# Mutating a minibinder against a CopG domain protein

The target was Ribbon-helix-helix protein CopG domain-containing protein.

Target sequence: MELLWQRPRRKTLVDWPEDVDTRLDVLVRAAAAAGEQTSRSQVLAALVTAAEVRPAVIAELLHTYRQMHADALEADNTRDDLPSVRSPGRTRAKR

Starting binder: SLPEKVKEEIRAIVKQMSAVIDEMEEVVHKGVGSPEYQALRQELDRLAQEAVQIKREAAKEYPREIRAFLQRLAAASSPLIALILLNVAAQ

Folding the sequences together gives this model.
């Protein structure tokens, strides 16, 4: 029996606020803190497959998202206590 | 350590939120703008605000403990309830 991640792949373009895009990078860094090497697409797939397929749950998730203030993600998006996603040849002083 | 009474109060709120969500599922077919659905949404918000008040009071003496408890409880909860609890923890 093959696993879900082994199924045929499709590329999907998403268009969302810059802070939401940064949040996805922060989630990849959180996985790295747990010893998991992963990617943005794998983290997103894990979240989508974990979501409850219940109309009221989805409706309330949308309601919550639509009520978020512009700075709602700033605290988590500016954390410096999670590992950086490694880039070849780069060394940076921690701030 | 965080008083057991505080933990039990929040657990009771979580149980009530789950029941409200189940009722929302029963009426969502009428649309989220329906009077029945909107009344349940207000009740869910009231429960979340109750949790905020308990958290704020506990945070005066047990700031790290209440945050850790809410994070642990969120990890064991449904996705929607988990998001509500993490938002409570942040306030």
């Amino acid at each position: 029996m093959e696993l879900l991640w082994q199924r045929p792949r499709r590329k999907t373009l998403v268009d969302w606020p810059e802070d939401v895009d940064t949040r996805l990078d922060v989630l990849v860094r959180a996985a790295a803190a747990a010893g998991e090497q992963t990617s943005r697409s794998q983290v997103l797939a894990a979240l989508v497959t974990a979501a409850e397929v219940r109309p009221a749950v989805i409706a309330e998730l949308l309601h919550t998202y639509r009520q978020m203030h512009a700075d709602a993600l700033e605290a988590d998006n500016t954390r410096d206590d999670l590992p950086s996603v490694r880039s070849p040849g780069r060394t940076r002083a921690k701030r | 350590s965080l008083p057991e009474k505080v933990k039990e109060e929040i657990r009771a709120i979580v149980k009530q939120m789950s029941a409200v969500i189940d009722e929302m599922e029963e009426v969502v077919h009428k649309g989220v703008g329906s009077p029945e659905y909107q009344a349940l949404r207000q009740e869910l918000d009231r429960l979340a605000q109750e949790a905020v008040q308990i958290k704020r009071e506990a945070a005066k003496e047990y700031p790290r403990e209440i945050r850790a408890f809410l994070q642990r409880l969120a990890a064991a909860s449904s996705p929607l309830i988990a998001l509500i609890l993490l938002n409570v923890a942040a306030q």

All structures and binding outcomes described here were computed predictions, not measurements.

## Trial 1: I21V, R41A and L83V

Three binder side chains were shortened: Ile21 had grazed target Arg54 and Val57, Arg41 had formed a salt bridge with target Glu60 and leaned on His63, and Leu83 had touched target Leu61. As a variant of the starting design, the initial reference, this was predicted to be a weaker binder. It could not be placed reliably on the target, but lost charge pairing and looser hydrophobic packing are plausible causes.

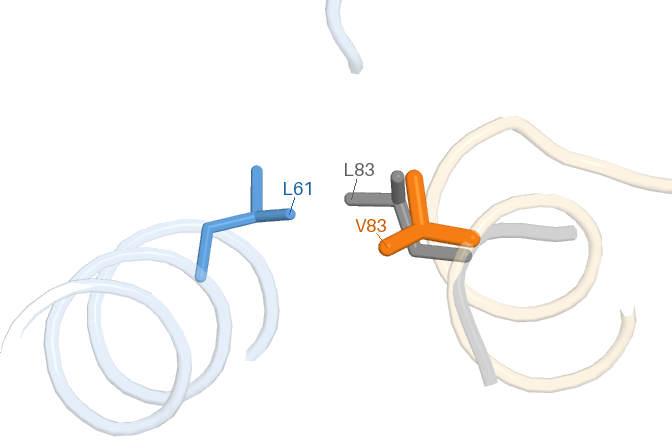
L83V beside target Leu61, overlaid on the reference pose, with the old side chain gray, the new one orange and target residues blue. Throughout, dashed lines are the polar contacts of just the one model drawn; a bond that most other predictions lack is treated as absent in the text.

## Trial 2: I21E and L83K

Charges replaced binder Ile21, near target Val57, and Leu83, against target Leu61. The mutations greatly destabilized the modelled complex. No dependable arrangement emerged, though burying charges beside these nonpolar residues would probably be costly.

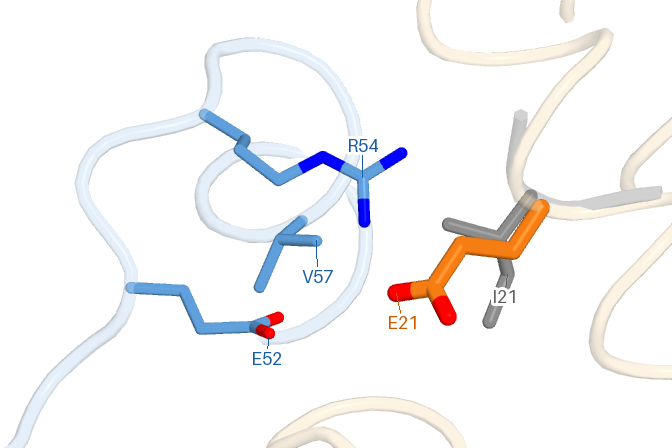
I21E overlaid on the reference pose, with target Glu52, Arg54 and Val57.

## Trial 3: E25L

Binder Glu25 had rested against target Arg54, Pro55 and Ala56, hydrogen bonding to the Ala56 backbone. When evaluated, the leucine variant was predicted to bind far more weakly than the reference. Its contacts were uncertain, but leucine can neither accept a side-chain hydrogen bond nor complement an arginine's charge, which may explain the loss.

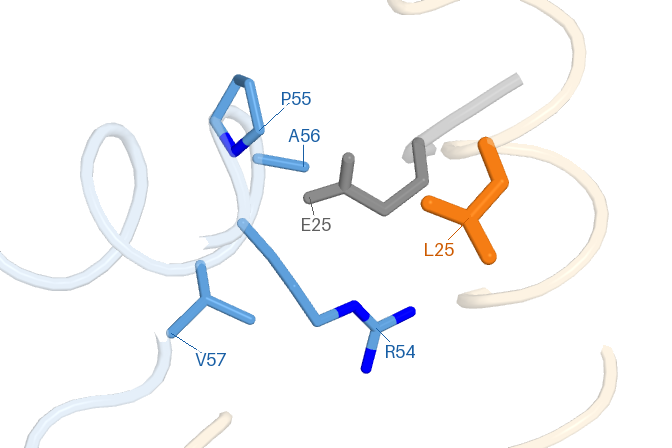
E25L overlaid on the reference pose, with target Arg54, Pro55, Ala56 and Val57.

## Trial 4: D22P, E25D and L80S

Alongside the shortening of Glu25, the binder lost Asp22, which had paired with target Arg54, and Leu80, which had nestled among target Val57, Glu60 and Leu61. Once these mutations were introduced, the predicted interaction weakened. The binding geometry was unresolved. Proline may have disturbed the first helix, and serine may have left a hydrophobic patch uncovered.

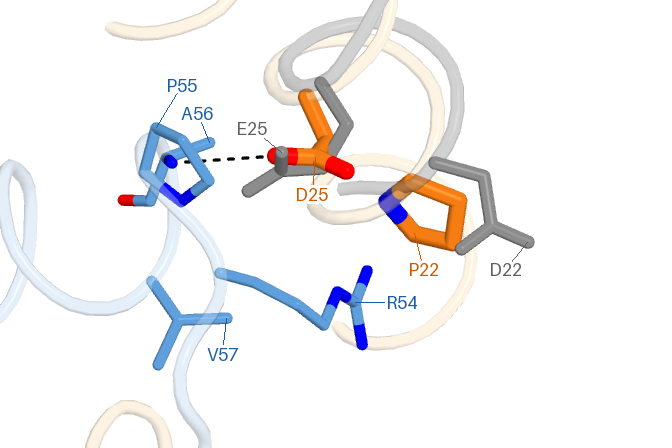
E25D and D22P with target Arg54, Pro55, Ala56 and Val57.

## Trial 5: E25K and R41M

The binder was changed at Glu25, beside target Arg54, and at Arg41, the partner of target Glu60. What followed for predicted binding was a large impairment. No trustworthy placement was found. Lysine might repel target Arg54 and methionine cannot form a salt bridge, so either mutation could have contributed.

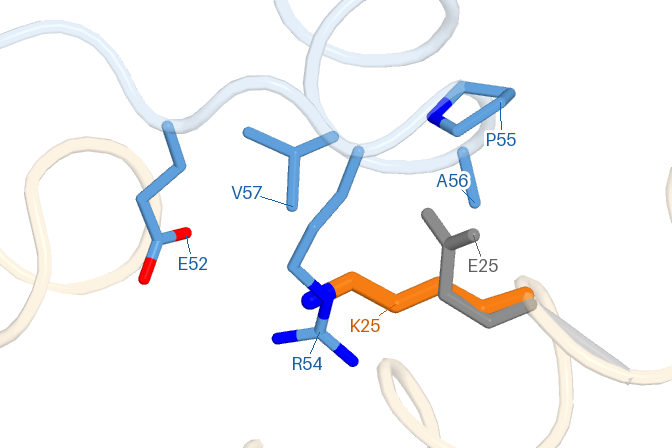
E25K overlaid on the reference pose, with target Glu52 and Arg54 through Val57.

## Trial 6: N87Y

Asn87, in the binder's fourth helix, had made no lasting target contact. With tyrosine there, predicted binding moved sharply upward, and this variant replaced the starting design as the reference.

Tyr87 lay against target Gln67 and Met68. Binder Leu83 also gained contacts with target Tyr65 and Met68, and binder Asp45 hydrogen bonded to target His63. The large ring probably spanned a gap and helped neighboring side chains settle.

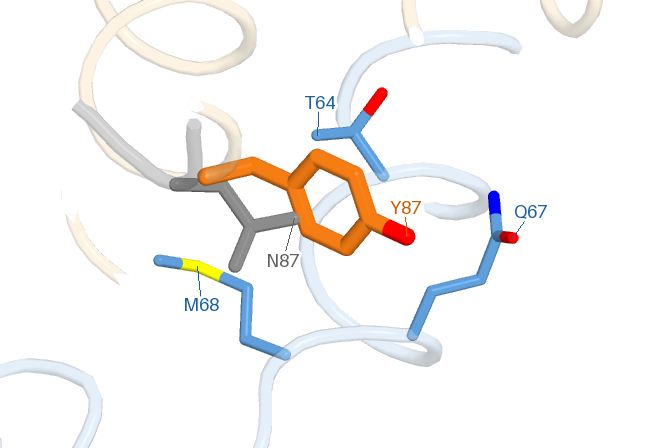
N87Y with target Thr64, Gln67 and Met68, the old binder overlaid on the new pose.

## Trial 7: V28W and A89L

Binder Val28 had touched target Pro55 and Ala56, while Ala89 had no regular partner. This variant of the reference was a stronger predicted binder, and both mutations were carried forward.

Trp28 rested on target Pro55, binder Glu25 gained a hydrogen bond to the target's Val57 backbone, and Leu89 remained unengaged. Aromatic rings stack well on proline, but the gain cannot be assigned to either mutation alone.

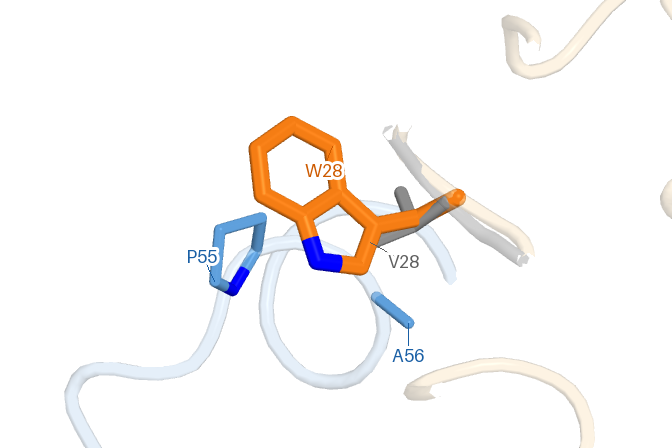
V28W with target Pro55 and Ala56.

## Trial 8: R11K, A12K and A48K

Lysines replaced Arg11 and Ala12 in the binder's first helix and Ala48 in its second, none of which had consistently reached the target. The mutations stabilized the modelled complex, and all three entered the reference.

Of these, only Lys48 engaged the target, hydrogen bonding to Thr64 and Gln67. Binder Asp45 also bonded to Gln67, and binder Trp28 reached target Ala56. Meanwhile, binder Asp22 lost its salt bridge and Glu25 its contacts with Ala56. The wider polar network may have outweighed those losses, although A48K was not tested alone.

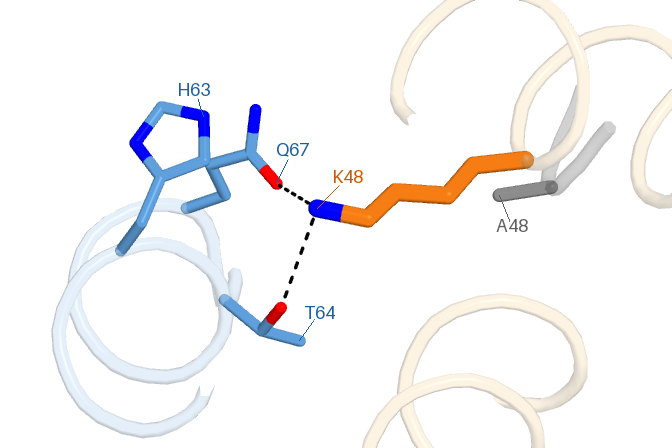
A48K with target His63, Thr64 and Gln67.

## Trial 9: Y87N

Binder Tyr87, which had covered target Gln67 and Met68, was reverted to asparagine. This binder was predicted to bind more weakly than the reference. Asn87 retained only the Met68 contact, and binder Leu80 lost touch with target Val57, supporting the idea that the ring helped seat the fourth helix.

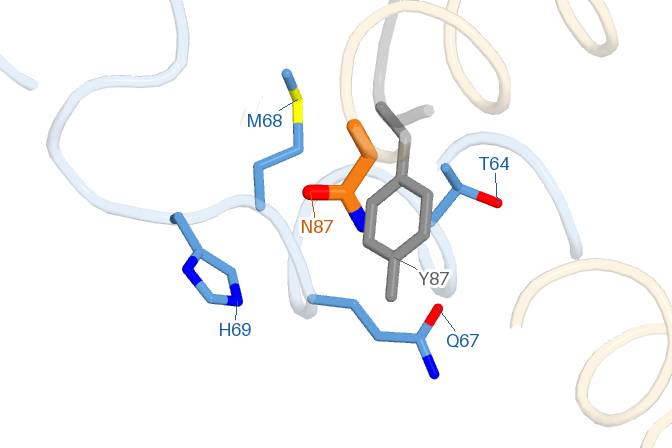
Y87N with target Thr64, Gln67, Met68 and His69.

## Trial 10: E25L, Y37A and R41S

In the reference, binder Glu25 formed a salt bridge with target Arg54, while Tyr37 and Arg41 both held target Glu60. Once all three were replaced, the predicted interaction weakened greatly.

Leu25 still touched Arg54 without pairing charges, Ala37 lost contact, and Ser41 hydrogen bonded to Glu60. Binder Leu44, Lys48 and Asp45 now met Glu60 too, the lysine forming a salt bridge and the aspartate bringing a like charge close. This rearrangement apparently could not replace the original polar contacts.

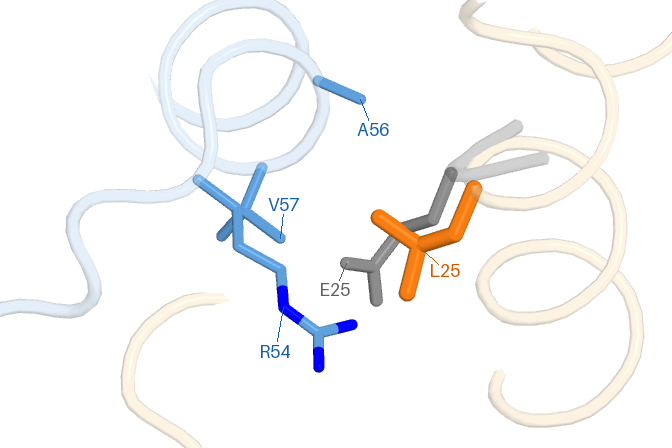
E25L with target Arg54, Ala56 and Val57.

## Trial 11: W28I, K60R and A76G

The binder was changed at Trp28, against target Pro55 and Ala56, and at its own Lys60 and Ala76, which lacked stable target contacts. Essentially no net effect on predicted binding followed, and the reference was kept. Ile28 preserved both contacts, and binder Tyr37 added one with Ala56. A smaller hydrophobic residue seemed adequate, at least in this combination.

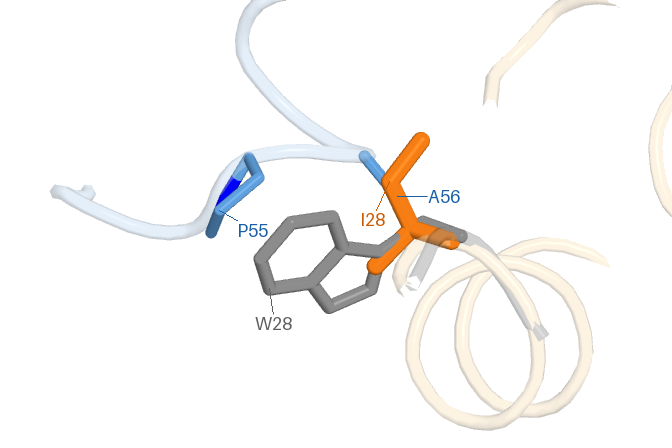
W28I with target Pro55 and Ala56.

## Trial 12: V32W and R41Y

Aromatic residues replaced binder Val32, a loop residue that had brushed target Ala59, and Arg41, which had engaged target Glu60 and His63. Predicted binding went steeply downward.

Trp32 found no lasting partner, and Tyr41 touched Glu60 and His63 without a salt bridge. Despite gains at target Ala56 and Ala59, the binder lost Glu25's salt bridge, Tyr37's packing against Glu60 and Asp45's bond to His63. Removing the positive charge may have unsettled this network, though V32W could also have mattered.

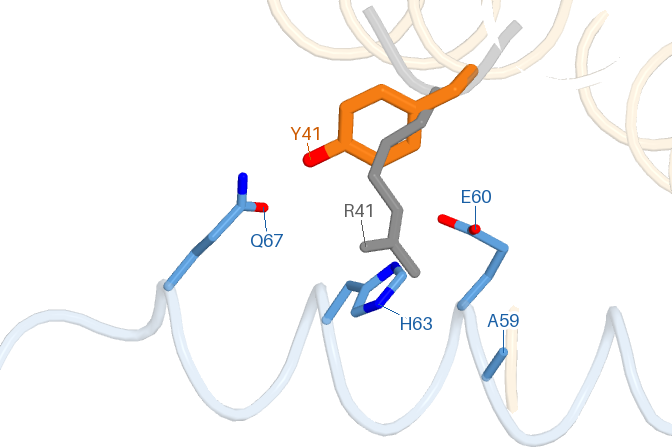
R41Y with target Ala59, Glu60, His63 and Gln67.

## Trial 13: A90F

Ala90, near the end of the binder's fourth helix, had sat against target Ala72. The phenylalanine variant was a weaker predicted binder than the reference.

Phe90 reached target Ala75 as well. Elsewhere, binder Glu25 traded its salt bridge for bonds to the target's Ala56 and Val57 backbone, and binder Trp28 left Ala56. The extra bulk may have tilted the binder unfavorably.

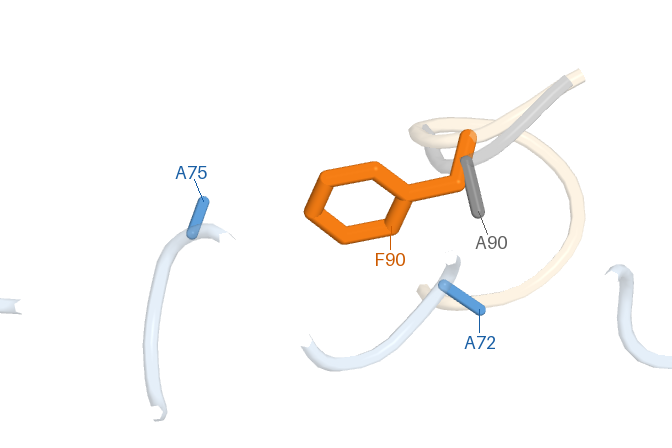
A90F with target Ala72 and Ala75.

## Trial 14: E25D

Binder Glu25, paired with target Arg54, was shortened by one carbon. This left the modelled complex about as stable as before, and the reference stood. Asp25 kept the salt bridge and binder Asp22 regained its own, while binder Trp28 lost target Ala56. Charge appeared to matter more than length here.

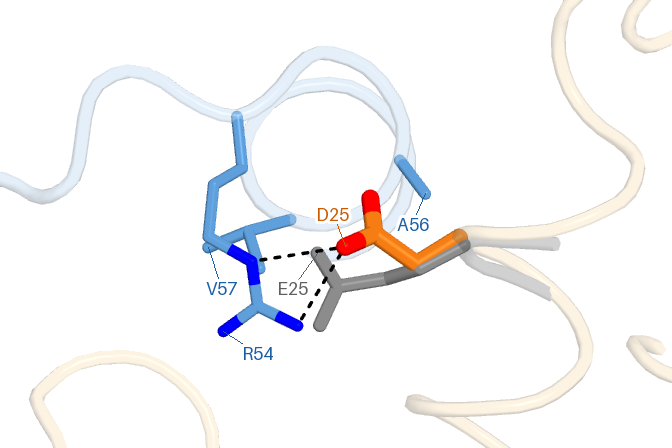
E25D with target Arg54, Ala56 and Val57.

## Trial 15: Q91G

The binder's terminal Gln91 had only skimmed target Gln67 and His69. The glycine variant was predicted to bind about as strongly as the reference and was not adopted. Gly91 made no persistent contact, suggesting that the glutamine had contributed little.

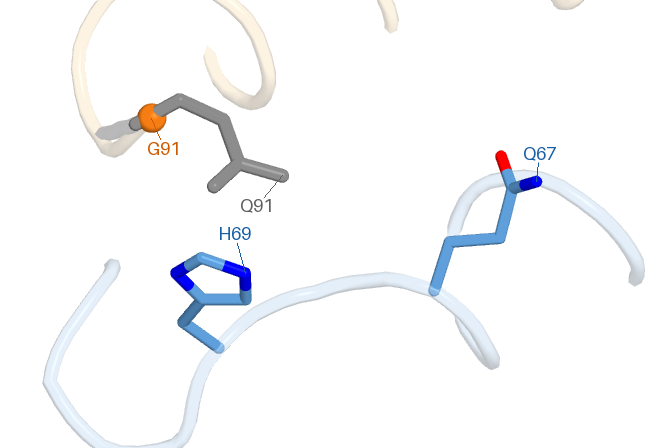
Q91G with target Gln67 and His69.

## Trial 16: E25W

Binder Glu25 had offered target Arg54 both packing and an opposite charge. Once tryptophan was introduced, the predicted interaction weakened. Trp25 spread over target Arg54, Pro55 and Ala56, and binder Trp28 reached target Ala59. The added surface probably failed to repay the lost salt bridge.

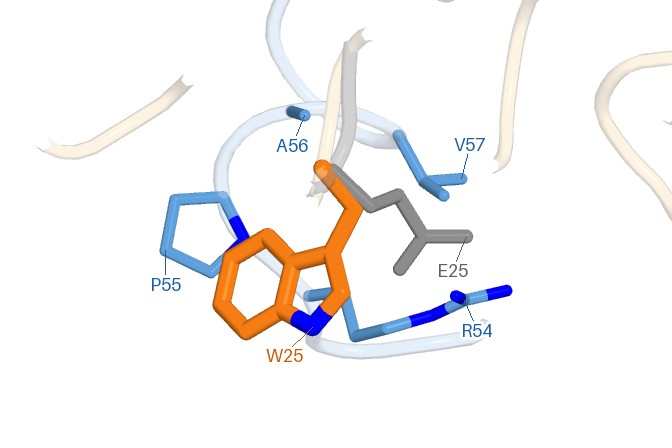
E25W with target Arg54, Pro55, Ala56 and Val57.

## What this target wants from a binder

The best design came from trial 8 and carried R11K, A12K, V28W, A48K, N87Y and A89L. It was predicted to bind far better than the start, with a confidently modelled interface.

Final binder: SLPEKVKEEIKKIVKQMSAVIDEMEEVWHKGVGSPEYQALRQELDRLKQEAVQIKREAAKEYPREIRAFLQRLAAASSPLIALILLYVLAQ

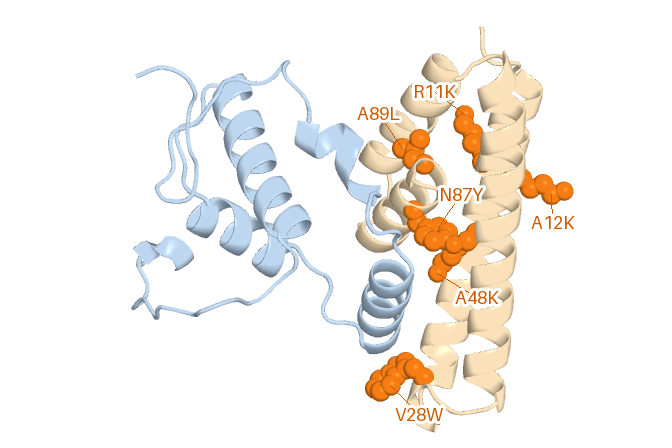
The whole final complex, with the target pale blue, the binder pale orange and side chains that differ from the start as orange spheres.

The predictions favored a hydrophobic face on the binder's fourth helix, with Leu80, Leu83 and Leu86 together covering target Val57, Leu61, Tyr65 and Met68. Tyrosine at binder position 87 had the clearest support, since adding it helped and removing it hurt. Position 90 preferred alanine to phenylalanine, while position 28 accommodated tryptophan or isoleucine against target Pro55.

They also favored complementary polar groups: an acid at binder position 25 facing target Arg54, binder Tyr37 and Arg41 holding target Glu60, and binder Asp45 and Lys48 bonding along target His63, Thr64 and Gln67. Of these, only position 25 was tested alone.

The predictions argued against hydrophobic replacements for that acid, even when they touched more of the target. Less certainly, because the mutations came in groups, they discouraged removing Arg41, putting proline in the first helix, and placing smaller or polar side chains at binder positions 21, 80 and 83.